Computed sequence changes in a 63-residue minibinder against a cellulose binding domain-containing protein

The target was a cellulose binding domain-containing protein from Micromonosporaceae, of which the sequence shown may be one domain. Domains of this family commonly hold cellulose through exposed aromatic residues.

Target sequence: MGYRSKLATFLTAVLAAVMMATPASAASDTEDGLCKVDITVPSQWNSGYVVNVTIQNISARPVTWRAVLPVPPPGYIVQVWGATVTQAGSFLHIHPPPYGTGGTLLPGQSYTFGYAGTGSPVYPTVTCS

Starting binder sequence: NAMTREELREAMRRLIEQLHAEQPGLPPGELTPEQLERIKRVIDLRLRQLREAAAAAGRPPPQ

Predicted starting complex, target first:
Amino acid sequence: MGYRSKLATFLTAVLAAVMMATPASAASDTEDGLCKVDITVPSQWNSGYVVNVTIQNISARPVTWRAVLPVPPPGYIVQVWGATVTQAGSFLHIHPPPYGTGGTLLPGQSYTFGYAGTGSPVYPTVTCS
Amino acid sequence: NAMTREELREAMRRLIEQLHAEQPGLPPGELTPEQLERIKRVIDLRLRQLREAAAAAGRPPPQ
């Protein structure tokens, strides 16, 4: 009883301090349930931003990933790296690069791509399959 | 102005290619704090240039 209470109190204090000092981040599972997506904003200032998107296969089989990001409004830009981009209508379709690792994720494996843009950050919808 | 926006996108693309060539050992997508600062400087410089050009022509500033 006492040792579990002391551990819980200690952990709570440490987590609170870390949360106050850490950069903004968000993590969620994809709608298909196959991947965990962790989005961080390593840089954001008055006129622009940088976003990193980390995709981890949380399933028991190999998966591939794709992402969709809205086309920025007129006068704004987005530049993606670590991935291939095509535009279809109102959306930028983000695909794994044609060579190298990261197009197929083995169970537990992660891949990170990034983008920078003007204005306020926008966030992608990620799908694994 | 579509041409000036495309110049910013192209400047960013070239910078990213250079950054990747400087650090082949980092995971794709990750950048160092120094590299992030370079991205900020390129964006801010080009936006300032675009705003100055728009003001001289009497157009609304780009974002």

Structures and binding outcomes alike were computed, not measured, so experiments might disagree with them.

The starting design was modelled as two helices joined by a loop, lying against strands and loops of the target. Along helix 1, binder R5 and L8 met target Y76 and I77, M12 and R13 met Q79, and I16 and H20 covered W81. In the connecting loop, L31 also touched W81, while the backbone of G29 hydrogen-bonded to N52 and W81. Along helix 2, L36 sat on P42 and V50, K40 and I43 on W45, and L47 on T118; D44 hydrogen-bonded to W45 and S47. Each trial below altered the best design so far and was judged against it.

1. The change was L to M at position 31, in the binder's loop, where leucine rested on target W81. The new design was a better predicted binder, and M31 was carried forward. Methionine covered the same tryptophan. Its longer, more flexible side chain may have suited the broad aromatic surface better.

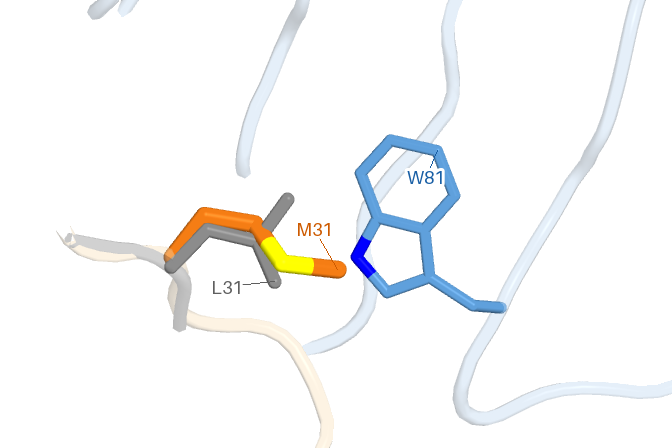
Close-up of L to M at position 31, with the old binder laid onto the new pose: old side chain gray, new one orange, target W81 blue. In every panel, a dashed line is a polar contact in that particular model; the text follows the consensus of the predictions, so the two can differ.

2. Two helix 1 changes were made together: L to F at position 8, where leucine touched target Y76 and V78, and I to P at position 16, where isoleucine covered W81. Predicted affinity fell sharply, and both were dropped. F8 lay on I77 and P16 still met W81, but binder R9 lost its hydrogen bond to the backbone of I77 and its contact with V78. Proline tends to disrupt helices, which may have contributed, though the pair cannot be separated.

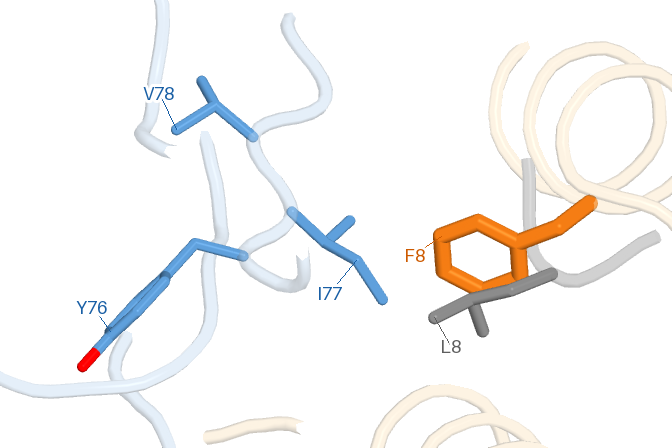
Close-up of L to F at position 8, with target Y76, I77 and V78.

3. Three changes were combined: L to Q at position 8, L to P at position 36 and R to K at position 51. Leucine 8 touched target Y76 and V78, leucine 36 sat on P42, S43 and V50 from helix 2, and R51 had no steady contact. The trio was predicted to impair binding severely, and none was kept. The model gave no reliable placement for the new side chains. Losing two hydrophobic residues and adding a proline to a helix are plausible causes, but no single change can be blamed.

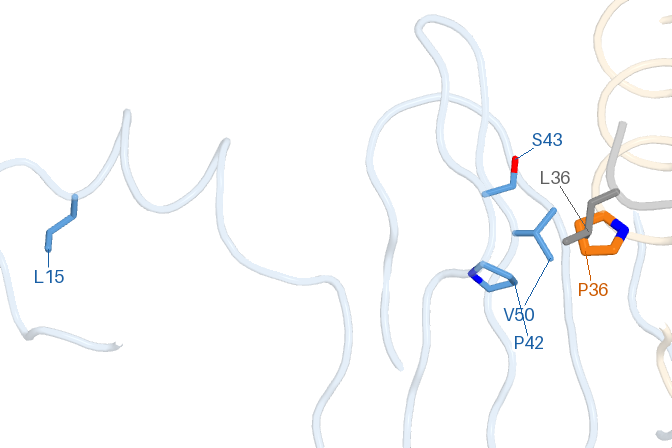
Close-up of L to P at position 36, with target L15, P42, S43 and V50.

4. Position 8 was changed alone, from L to D, replacing the leucine that touched target Y76 and V78. This was a poorer predicted binder, and leucine stayed. D8 held no steady contact, and nearby R9 lost both its hydrogen bond to the backbone of I77 and its packing on V78. A small, charged side chain probably could not replace leucine's hydrophobic contact.

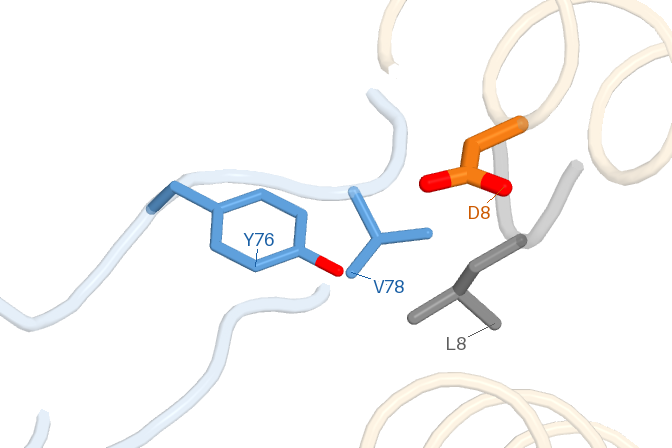
Close-up of L to D at position 8, with target Y76 and V78.

5. The change was I to L at position 16, the helix 1 residue resting on target W81. Predicted affinity fell by a large margin, so isoleucine was retained. Leucine still touched W81 and even reached Q79, while binder L36 lost its contact with S43. These contacts do not explain so large a drop; a difference in side-chain shape is only a possibility.

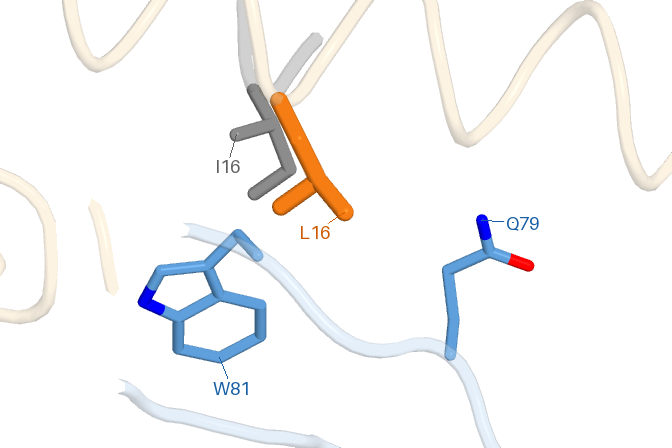
Close-up of I to L at position 16, with target Q79 and W81.

6. Near the start of helix 1, R was changed to E at position 5, where arginine lay against target Y76. The change was predicted to impair binding, and R5 was kept. Glutamate only grazed Y76, and neighbouring L8 and R9 lost contacts with Y76 and V78. Arginine's long, positively charged side chain often pairs well with aromatic rings; the shorter, negative glutamate was probably a weaker partner.

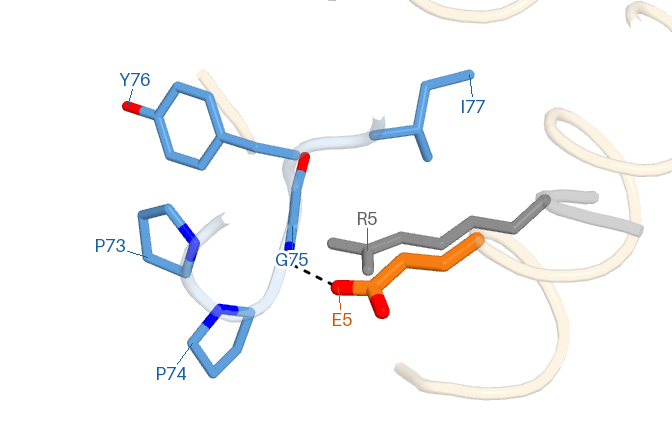
Close-up of R to E at position 5, with target P73, P74, G75, Y76 and I77.

7. The loop residue on target W81 was changed again, from M to I at position 31. The result was a far poorer predicted binder, and M31 remained. Isoleucine still touched W81, but in helix 1 L8 moved from Y76 and V78 to I77, and R9 lost its hydrogen bond to the backbone of I77. Isoleucine is stiffer and branched close to the backbone, which may have fitted the tryptophan less well.

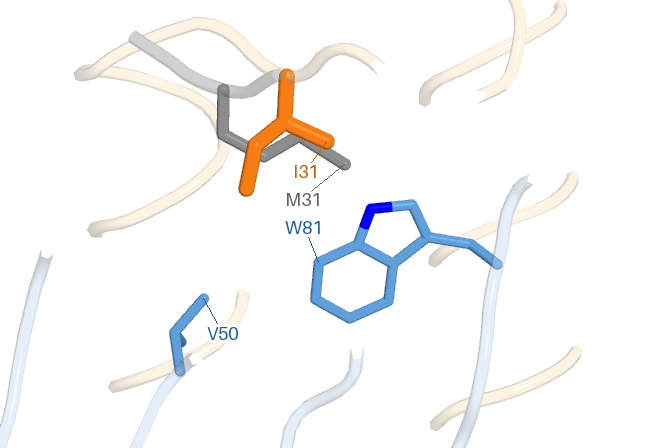
Close-up of M to I at position 31, with target V50 and W81.

8. Late in helix 2, R was changed to Q at position 51, where arginine made no steady contact with the target. Predicted affinity was essentially unchanged, and the best design so far stood. Glutamine made no steady contact either, which agrees with the flat outcome.

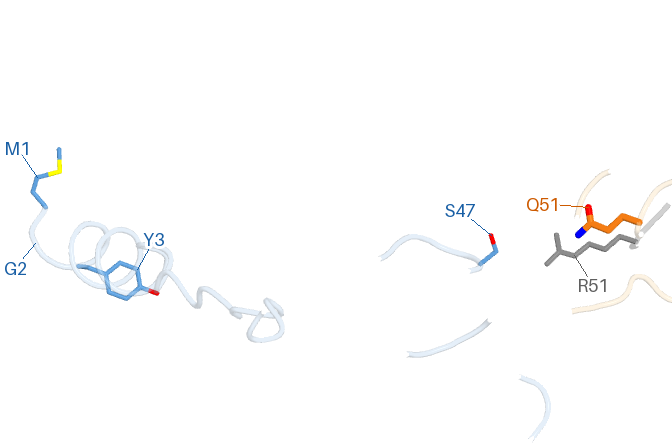
Close-up of R to Q at position 51, with target M1, G2, Y3 and S47.

9. Two changes came together: R to W at position 9 and L to I at position 47. Arginine 9 hydrogen-bonded to the backbone of target I77 and packed on V78; leucine 47 rested on T118. Together they were predicted to impair binding greatly, and both were discarded. W9 lay on I77 and Q79, I47 on S47 and T118, but the whole pose shifted and binder L8 lost Y76 and V78. The loss of arginine's hydrogen bond may have mattered, although the effect of each change remains unknown.

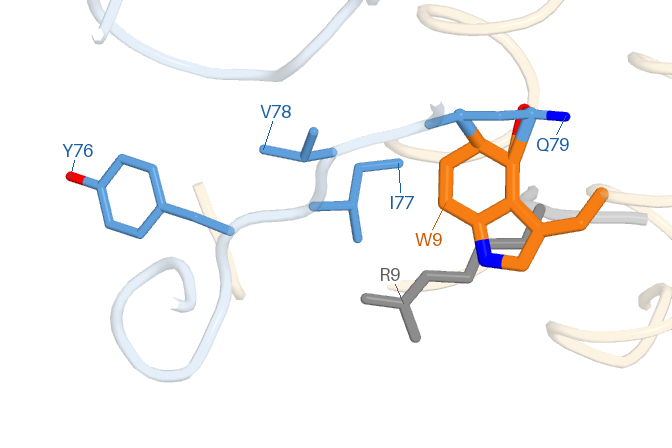
Close-up of R to W at position 9, with target Y76, I77, V78 and Q79.

10. This trial joined E to N at position 30, M to V at position 31 and K to F at position 40. Glutamate 30 brushed target N52 and T112, methionine 31 covered W81, and lysine 40 lay along W45. Predicted affinity dropped heavily, and the earlier residues were kept. None of the new side chains could be placed with confidence, so the contacts offer no explanation. Valine's shorter side chain may have covered W81 less fully, but the three effects cannot be told apart.

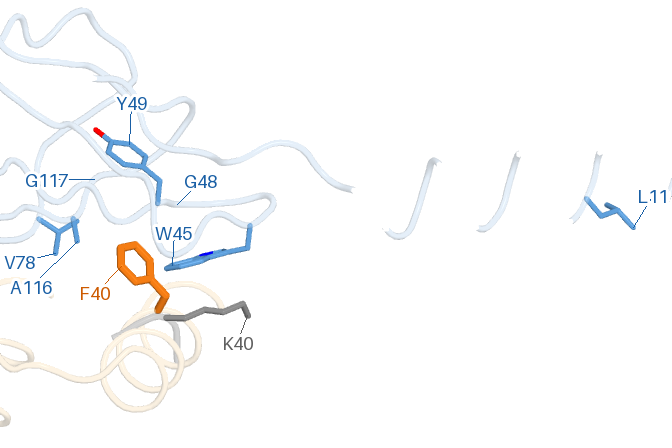
Close-up of K to F at position 40, with target L11, W45, G48, Y49, V78, A116 and G117.

11. Three more changes were grouped: L to E at position 8, I to G at position 43 and L to I at position 47. The original residues touched, in turn, target Y76 and V78, W45, and T118. The group made a much poorer predicted binder, and it was set aside. The predicted positions of the new residues were too uncertain to read. Charge at position 8 and the missing side chain at position 43 both plausibly reduced hydrophobic contact, in shares that cannot be assigned.

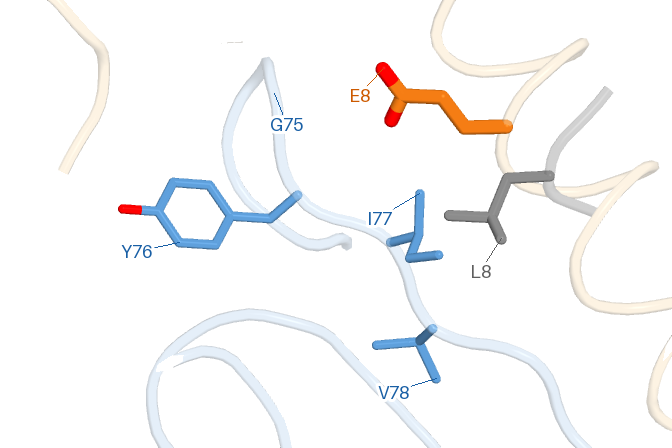
Close-up of L to E at position 8, with target G75, Y76, I77 and V78.

12. R was changed to N at position 51, again replacing a residue without steady target contact. Binding was predicted to be impaired, so R51 stayed. Asparagine made no steady contact, yet at the far end of the interface R5 lost Y76 and L8 moved from Y76 and V78 to I77. The contacts give no direct cause; asparagine generally favours helices less than arginine or glutamine, which may be relevant.

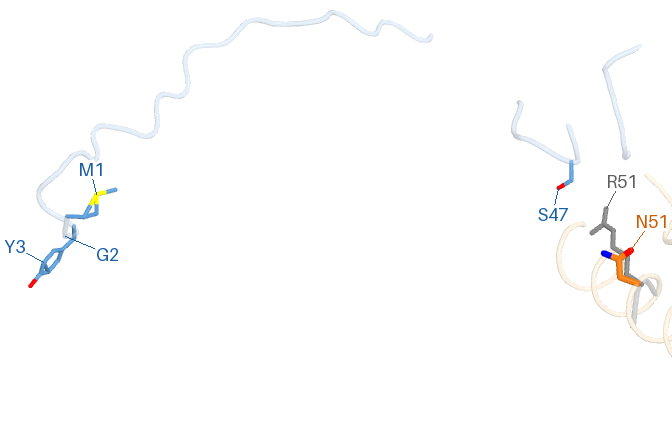
Close-up of R to N at position 51, with target M1, G2, Y3 and S47.

13. The changes were L to F at position 8, E to K at position 30 and I to F at position 43. Leucine 8 touched target Y76 and V78, glutamate 30 only grazed N52 and T112, and isoleucine 43 sat on W45. The combination was predicted to improve binding, and all three were carried forward. F8 lay on I77, K30 on T112, and F43 reached W45, I77, A116, G117 and T118. The larger aromatic ring at position 43 may have helped by filling more of this surface, but the gain belongs to the trio.

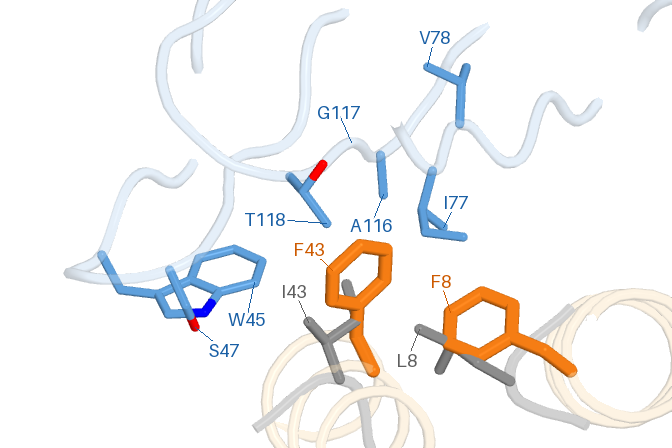
Close-up of I to F at position 43 and L to F at position 8, with target W45, S47, I77, V78, A116, G117 and T118.

14. Two changes were paired: R to W at position 5 and F to H at position 43. Arginine 5 packed on target G75 and hydrogen-bonded to the backbone of Y76; F43 spanned W45, I77, A116, G117 and T118. There was little to separate the new design from the best so far in predicted affinity, and R5 and F43 remained. W5 touched V78, while H43 kept W45 and T118 and added a hydrogen bond to T118. That polar contact may have offset lost packing, though the two effects were not separated.

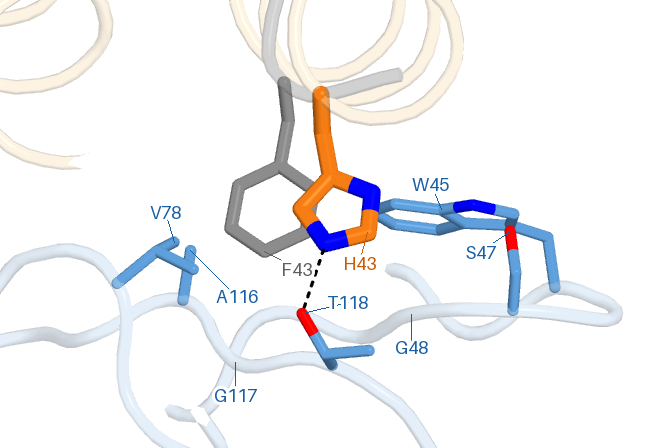
Close-up of F to H at position 43, with target W45, S47, G48, V78, A116, G117 and T118.

15. In helix 2, L was changed to D at position 47, where leucine rested on target T118, and A to S at position 57, which had no steady contact. Predicted affinity rose, and both changes were carried forward. D47 hydrogen-bonded to target S47, and binder R46 gained a hydrogen bond to Y76, while D44 gave up its hydrogen bonds to W45 and S47. Aspartate is a natural polar partner for serine, a likely benefit here, but S57 was never tested apart from it.

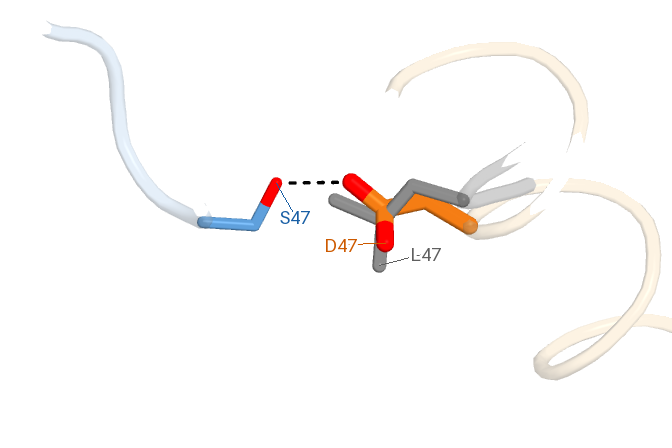
Close-up of L to D at position 47, with the old binder laid onto the new pose and target S47 shown.

16. Three changes were combined: F to Q at position 8, F to W at position 43 and Q to E at position 63. F8 lay on target Y76 and V78, F43 covered W45, G48, V78, A116, G117 and T118, and Q63 grazed P74 and Y76. The trio was a far poorer predicted binder, and none was kept. Q8 touched only I77, and R5 and R9 lost their contacts with Y76, I77 and V78. W43 still covered much of its surface and hydrogen-bonded to the backbone of S47. Polar glutamine probably served the hydrophobic patch less well than phenylalanine, but the trio hides each share.

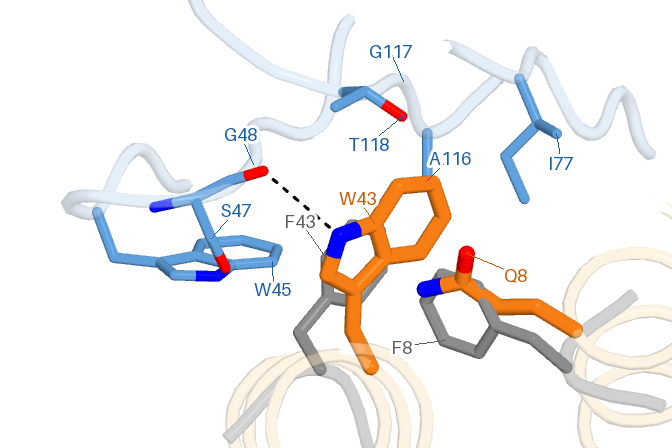
Close-up of F to W at position 43 and F to Q at position 8, with target W45, S47, G48, I77, A116, G117 and T118.

The overall best was the design from trial 15, carrying F8, K30, M31, F43, D47 and S57. It was predicted to bind far better than the starting design.

Best binder sequence: NAMTREEFREAMRRLIEQLHAEQPGLPPGKMTPEQLERIKRVFDLRDRQLREAAAASGRPPPQ

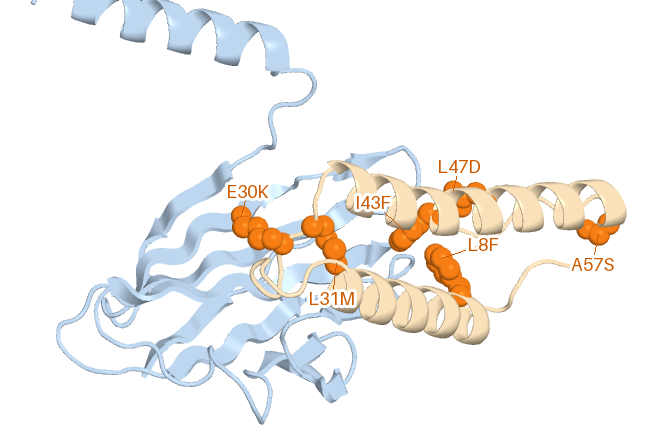
The whole complex, target pale blue and binder pale orange, with side chains that differ from the starting design as orange spheres.

What this target wants from a binder, as far as the predictions show, is hydrophobic cover over its aromatic surface, with polar groups at a few points. At position 8, facing target Y76, I77 and V78, they favor leucine or phenylalanine; aspartate impaired binding on its own, and glutamine and glutamate appeared only in failing groups. Target W81 favors methionine at position 31 over leucine, with isoleucine much worse, and isoleucine rather than leucine at position 16. At position 43, phenylalanine covers W45 through T118 well; histidine came out level alongside another change, while glycine and tryptophan appeared only in failing groups. Arginine is favored over glutamate at position 5, and arginine at position 9 seems worth keeping for its hydrogen bond to the backbone of I77. Aspartate at position 47, facing target S47, and lysine at position 30, near T112, came with gains, but always in company. The predictions advise against acidic residues facing Y76 and against proline within the helices, though proline was never tried alone. Positions without contact still deserve care: at position 51, glutamine was neutral but asparagine was not.